How does a small protein grip a surface where greasy side chains lie among charges of both signs? That was the problem posed by the Hpt domain-containing protein of Pelagicoccus enzymogenes, whose site mixed leucine, methionine and valine with acids and bases. All structures and binding effects here were computed, and would need confirming by experiment.

The target sequence: MKDSSRHELKLFAAESLLSRLMDDEELMRKVLQACLQDLSRNFELLKSSVEAGDESTAGKVAHTLKGSAKNADLRALAAIALEIEEGLKAGDRVGVERRLEDLSTVVRDSIREVERYLTGI

The starting minibinder, 66 residues long: SSSLVERIIALFRRAEPREPDDGTRSMMEIILDDARGGDSRVLTILLRFFPDDEDIARLARELLRQ

Predicted complex (target, then binder):
């Protein structure tokens, strides 16, 4: 699918991630637990870096957040992180700030989905 | 003299850090630390996560020659 206007990317493609881990549920849990720690830390650092006008740090953190999200199959999060990274490179401050509001919502919802998976709910 | 897992770890610790950090190294470390399924299972998981990684592909070819 090449529709750039698509807005319904999965928050968490759990089945895909588990398949990539050869159905190893214990490894899946370890990957997801590390992911939760990285998401919170990197989201807060991204917000503070943008607020401080530190575009170099913000760009690096957005790139890290994108990679971490891709590794955990958090597809909506990865897409927004990519947009923020690209906006920072282009100097589009208004676009970056708008996408940070979207990112805040998607990070919260992605964490909830991962936590639901980890508890079996 | 050393397991495939230890050889993979040594290769990634010697490689230049990626800039900017894309989360690859931390994911590889989680997979390598969990090496419960043996060397071929670990390599299979790494190939599924990093199908275009030249170092992982090289190690896969080396393993097949053994």
């Amino acid at each position: 699918m090449k529709d750039s206007s698509r807005h319904e990317l999965k928050l968490f493609a759990a089945e895909s991630l588990l398949s990539r881990l050869m159905d190893d549920e214990e490894l899946m849990r370890k990957v997801l637990q590390a992911c939760l720690q990285d998401l919170s830390r990197n989201f807060e650092l991204l917000k503070s870096s943008v607020e401080a006008g530190d575009e170099s740090t913000a760009g690096k953190v957005a790139h890290t957040l994108k990679g971490s999200a891709k590794n955990a199959d958090l597809r909506a999060l990865a897409a927004i992180a990519l947009e923020i990274e690209e906006g920072l490179k282009a100097g589009d401050r208004v676009g970056v700030e708008r996408r940070l509001e979207d990112l805040s919502t998607v990070v919260r919802d992605s964490i909830r989905e991962v936590e639901r998976y980890l508890t079996g709910i | 003299s050393s397991s495939l897992v230890e050889r993979i770890i040594a290769l990634f610790r010697r490689a230049e850090p990626r800039e900017p950090d894309d989360g690859t190294r931390s994911m590889m470390e989680i997979i390598l630390d969990d090496a419960r399924g043996g060397d071929s299972r670990v390599l299979t998981i790494l190939l599924r996560f990093f199908p275009d990684d030249e170092d992982i592909a090289r190690l896969a070819r080396e393993l097949l020659r053994q």

The binder's second helix lay against the target's L27, K30 and V31, its third covered the target's L17, R20, L21 and M22, and a loop reached the target's H63, T64 and N71. Each round made replacements in the current lead and was judged against it.

We begin with T44V+I45W, a variant predicted to bind far less tightly than the starting design. The binder's T44 and I45 had rested on the target's M22, with I45 also touching L21, and the variant had no reliable placement. Tryptophan may have been too bulky, though the two replacements were not separated.

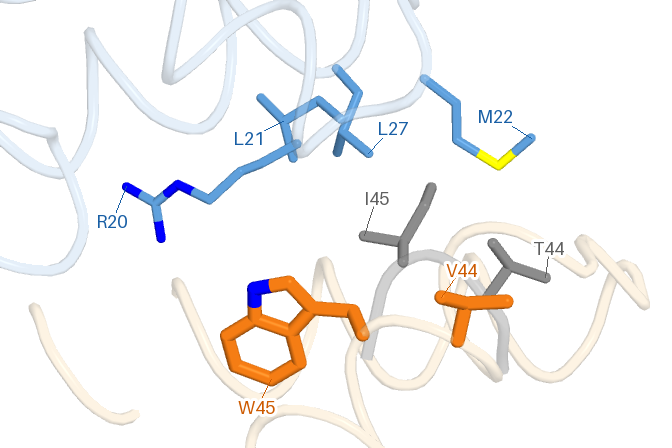
T44V+I45W laid onto the earlier pose, with old side chains gray, new ones orange and the target's R20, L21, M22 and L27 blue. Each close-up shows one of several predicted models, with close polar atoms joined by dashes; some don't hold up in repeat predictions, and the text doesn't count them.

With D22P+G23A in the loop, the predicted hold stayed about the same. Proline met the target's T64, and alanine touched G67 and S68 while keeping the backbone hydrogen bond to N71. However, the binder's P20 left the target's H63 and its D21 lost a backbone bond to T64, so gains and losses perhaps cancelled.

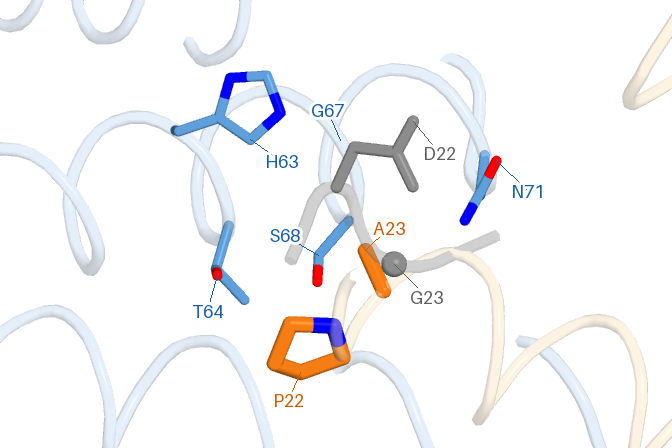
D22P+G23A beside the target's H63, T64, G67, S68 and N71.

For E19D+D22M, the computed effect on binding was unfavorable. Binder position 19 made no lasting contact either way, and methionine only grazed the target's T64. The bond from the binder's D21 to T64 disappeared again, this time with nothing in return.

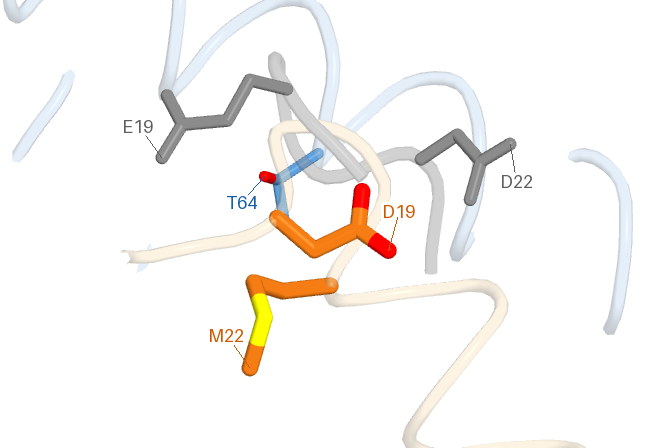
E19D+D22M near the target's T64, with the old binder laid onto the new pose.

Next came M27I+F49M, and predicted binding moved upward. Isoleucine kept the contact with the target's V31. Methionine, like phenylalanine, covered the target's L17, R20 and L21, and it added a backbone hydrogen bond to R20. Both positions let go of the target's N71. A flexible chain may have settled better than a rigid ring, but the credit belonged to the pair, which became the current lead.

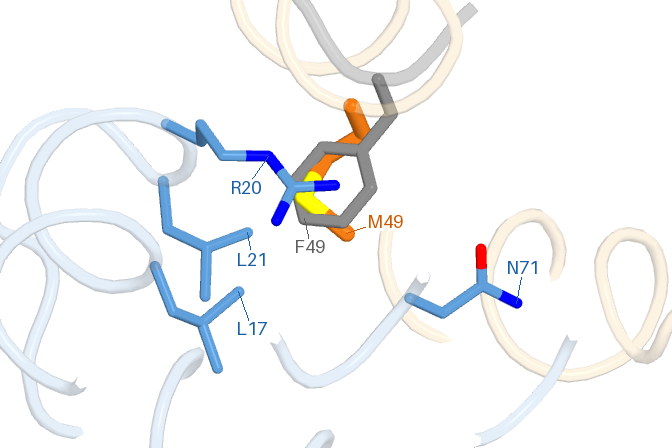
F49M among the target's L17, R20, L21 and N71.

The D22T+R41W variant was modelled as binding much less tightly, with no dependable pose. The binder's D22 had only brushed the target, whereas its R41 had lain against the target's M22, bonded to that backbone and formed a salt bridge with D24. Tryptophan could not supply the charge, making it the likelier culprit.

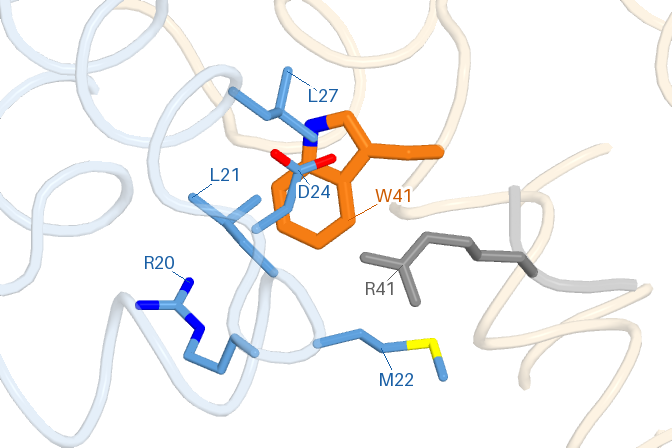
R41W laid onto the earlier pose, by the target's R20, L21, M22, D24 and L27.

Given I30V+D34H, the hold was expected to tighten. The binder's D34 had paired with the target's K30, but sat close to the acidic D24 and E26. Histidine hydrogen-bonded to both D24 and K30 and touched E26 and L27, plausibly relieving repulsion. Valine nestled against the target's K30 and V31, which isoleucine had only skimmed. Elsewhere, the binder's S26 gained a bond to the target's D38, while its R36 lost a salt bridge to D24 and its D39 neared that acid. Both replacements were carried forward.

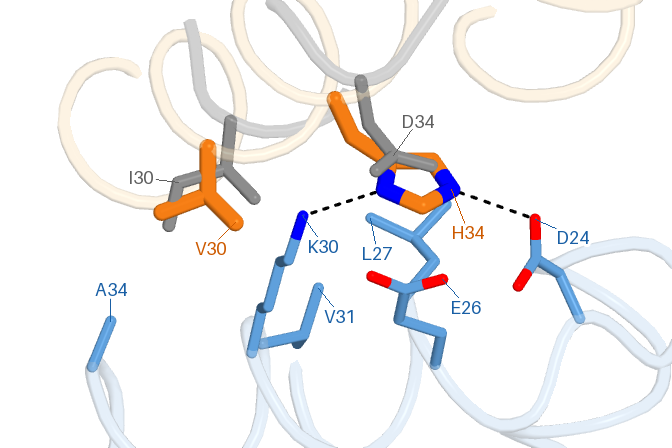
I30V+D34H facing the target's D24, E26, L27, K30, V31 and A34.

P20Y+G23Y had essentially no computed effect. The binder's Y20 gave up proline's contact with the target's H63, while Y23 spread over C35, D38 and S68 and hydrogen-bonded to N71. The binder's M49 switched its backbone bond from the target's R20 to N71, and bonds to T64 and D38 vanished, apparently offsetting the new surface.

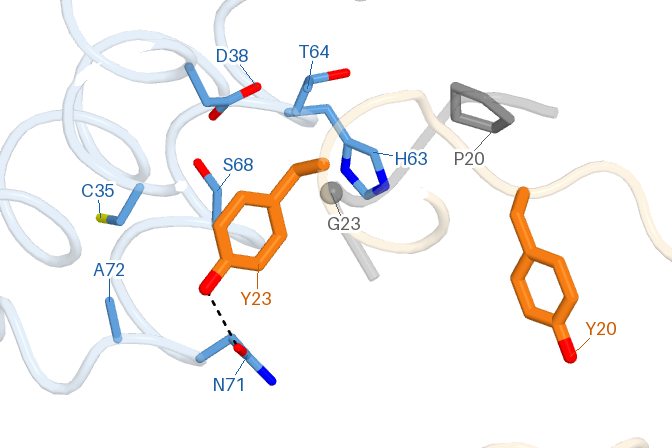
P20Y+G23Y with the target's C35, D38, H63, T64, S68 and N71.

With D22N+I27M, predicted binding moved neither up nor down. Asparagine took over the target's H63 from the binder's P20, and methionine reached the target's N71 and A72 as well as V31. Either hydrophobic side chain seemed acceptable at binder position 27, hinting that F49M had mattered more in the earlier pair.

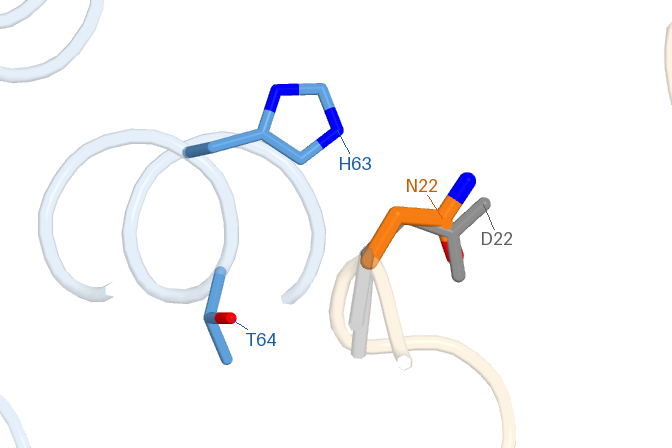
D22N next to the target's H63 and T64.

The P20Y+D21Y variant was predicted to bind less tightly than the current lead. Neither tyrosine found a steady partner, so the contact with the target's H63 and the backbone bond to T64 were lost without compensation.

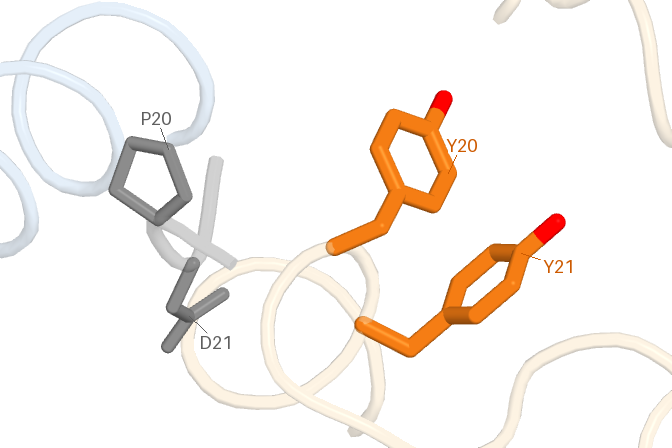
P20Y+D21Y, with the old binder laid onto the new pose and no target residue close enough to draw.

Once D21L+I45R was present, the modelled hold loosened greatly, and no trustworthy pose remained. The binder's I45 had sat among the target's L21, M22 and L27, where burying a charge would probably be costly. Leucine may also have disturbed the loop's bond to the target's T64.

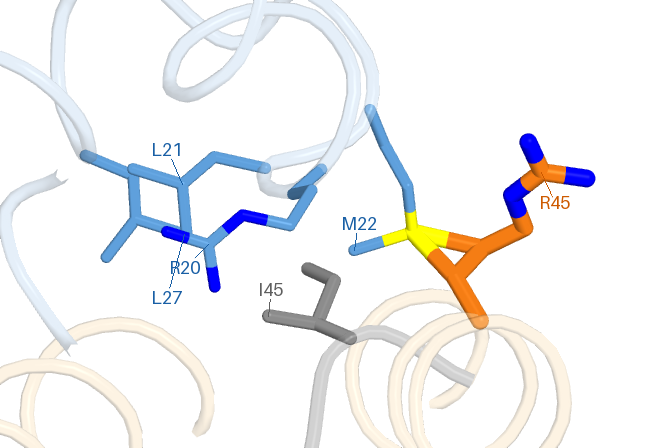
I45R by the target's R20, L21, M22 and L27.

For S26H alone, the computed effect was about neutral. Histidine preserved serine's hydrogen bond to the target's D38 and added contact with A34, but the extra bulk brought no evident benefit.

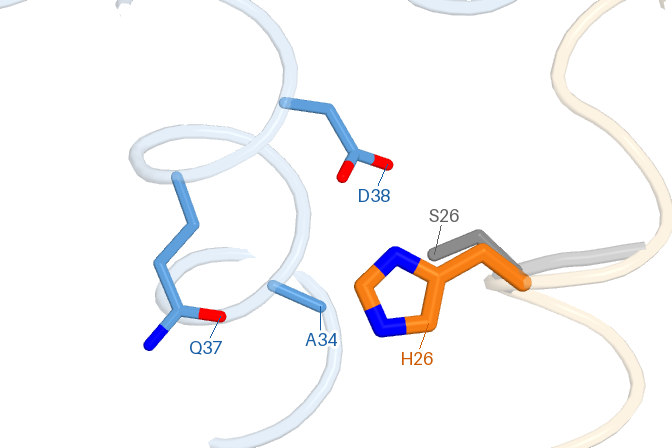
S26H beside the target's A34, Q37 and D38.

Under I27Q+M49I, predicted binding fell steeply, and the binder could not be placed with confidence. Glutamine put a polar group where isoleucine had met the target's V31. At binder position 49, a short, branched chain may have fitted poorly across the target's L17, R20 and L21. Either could have been responsible.

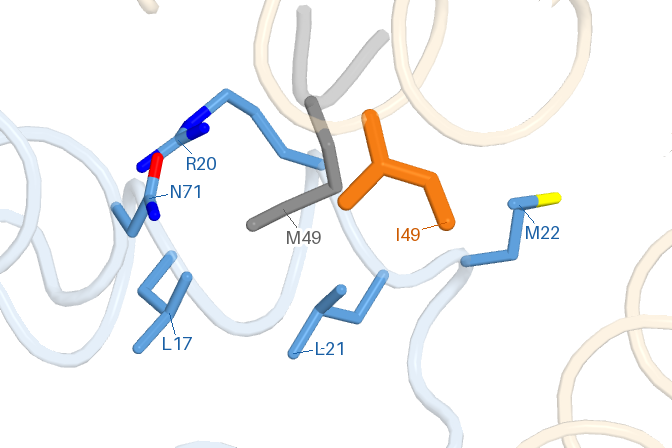
M49I with the target's L17, R20, L21, M22 and N71.

The D21I+M49H variant was expected to bind far more weakly, and its pose was uncertain. Histidine presumably suited the target's L17 and L21 less than the nonpolar methionine or phenylalanine had, although isoleucine also replaced the residue whose backbone had bonded to the target's T64.

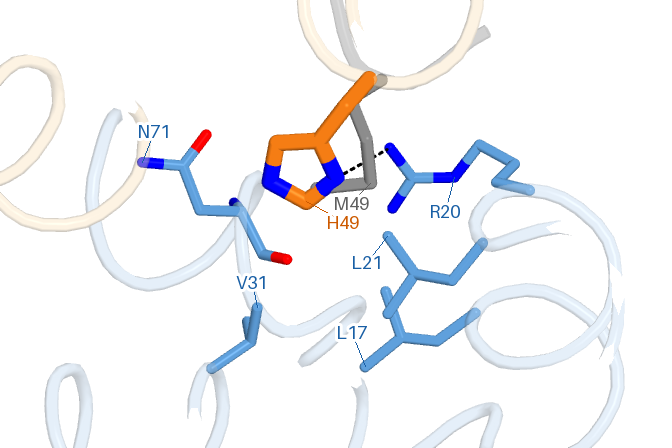
M49H amid the target's L17, R20, L21, V31 and N71.

With G23A by itself, the predicted hold loosened. Alanine touched the target's S68 but lost the backbone bond to N71, and the binder's P20 left the target's H63. Alongside D22P, the same alanine had kept that bond, so its effect seemed to depend on the loop's shape.

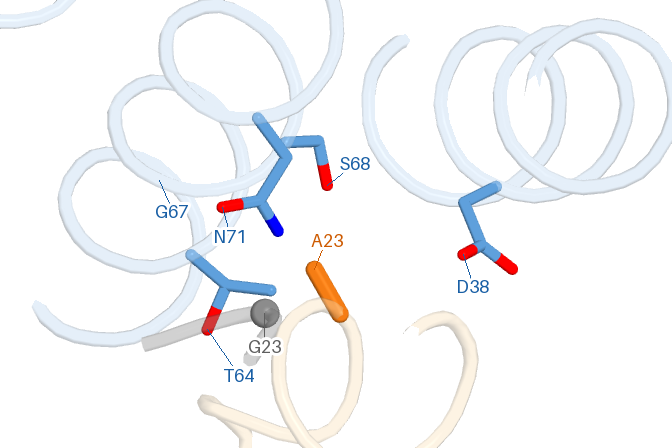
G23A near the target's D38, T64, G67, S68 and N71.

R48Q made little computed difference. Glutamine still leaned on the target's R20, and bonded to that residue's backbone where arginine had bonded to S19's. A positive charge thus appeared unnecessary here.

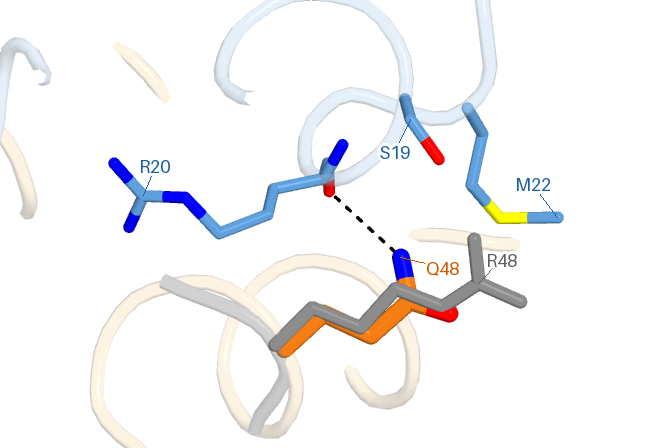
R48Q against the target's S19, R20 and M22.

For P20T+I27G, the predicted direction was sharply downward. Threonine scarcely reached the target's H63, and glycine abandoned V31. Since the H63 contact had been lost harmlessly before, glycine seemed the greater liability, removing a hydrophobic side chain and perhaps destabilizing the binder's helix.

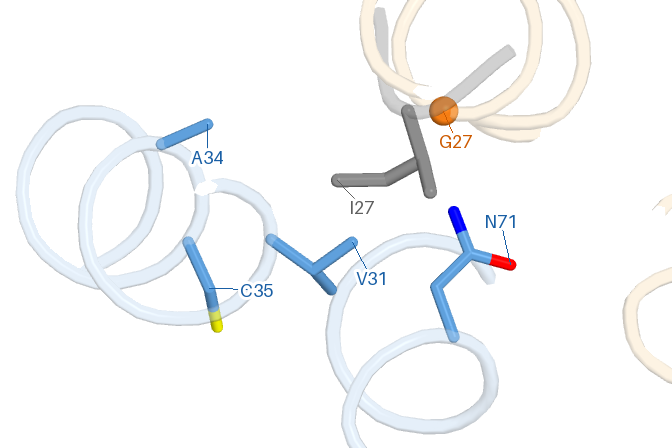
I27G opposite the target's V31, A34, C35 and N71.

The G23Q+S26H variant was modelled as a weaker binder. Histidine kept the bond to the target's D38, and glutamine traded the N71 bond for one to S68, while the loop lost its contacts with H63 and T64. Because S26H alone had been neutral, suspicion fell on glutamine.

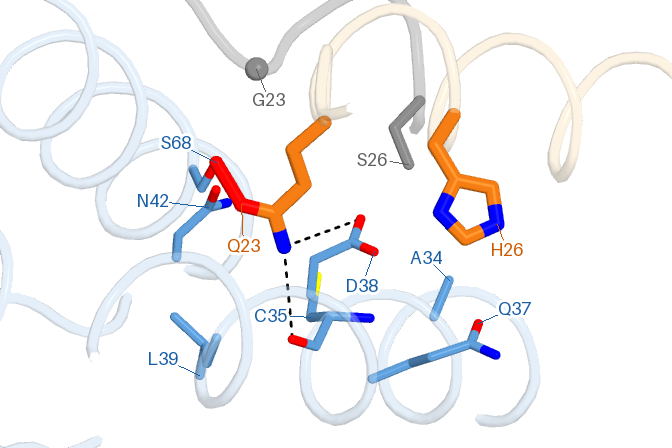
G23Q+S26H with the target's A34, C35, Q37, D38 and S68.

With D53H, the hold was predicted to tighten, and this variant became the current lead. Neither residue at this binder loop position made steady contact with the target, so the contacts did not explain the gain.

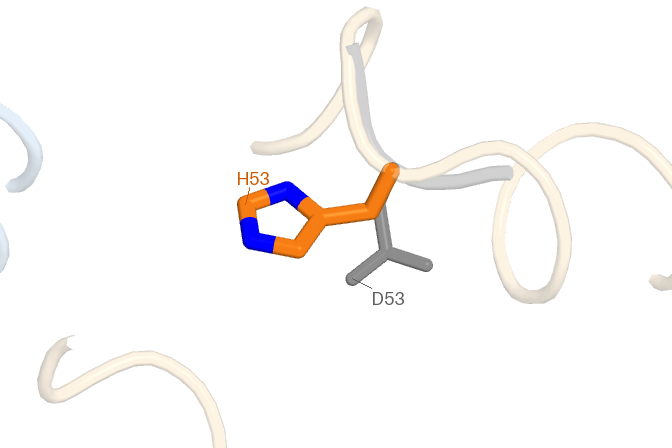
D53H, with no target residue near enough to draw.

The computed effect of I27V+R48E was unfavorable. Valine still met the target's V31 and also touched N71. Glutamate stayed against the target's R20, but lost arginine's contact with M22 and its bond to the S19 backbone. Unlike arginine or glutamine, it could not donate such a bond, a possible cause, though valine's smaller size might also have counted.

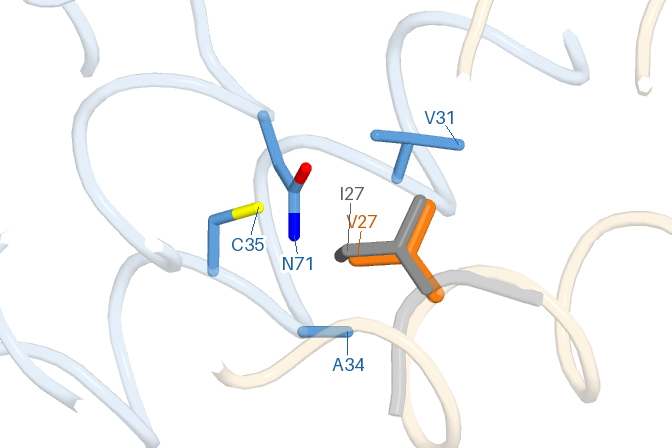
I27V by the target's V31, A34, C35 and N71.

The best design overall carried M27I+I30V+D34H+F49M+D53H. It was predicted to bind far better than the start, with a confidently modelled interface.

Its sequence: SSSLVERIIALFRRAEPREPDDGTRSIMEVILDHARGGDSRVLTILLRMFPDHEDIARLARELLRQ

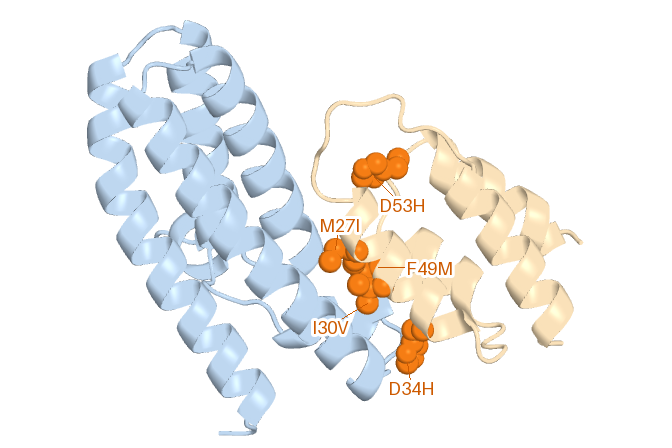
The whole final complex, with the target pale blue, the binder pale orange and the side chains that differ from the start as orange spheres.

So what did this target want? The predictions favored a hydrophobic center, with the binder's I45 and M49 covering the target's L17, L21, M22 and L27, and isoleucine or methionine at binder position 27, together with V30, against the target's V31. Around it they favored polar partners: the binder's H34 between the target's D24 and K30, its R41 paired with D24, serine or histidine at 26 for the target's D38, and arginine or glutamine at 48 for the backbone of the target's S19 or R20. Histidine at binder position 53 was favored for reasons unknown.

In the binder's loop, the predictions favored keeping D21 and G23, and substitutes at 23 broke even only when a bond to the target's N71 survived. They argued against bulk or charge at binder position 45, tryptophan at 41, glutamine or glycine at 27, isoleucine or histidine at 49, and an acid at 34 or 48, although each of those warnings rested on paired replacements.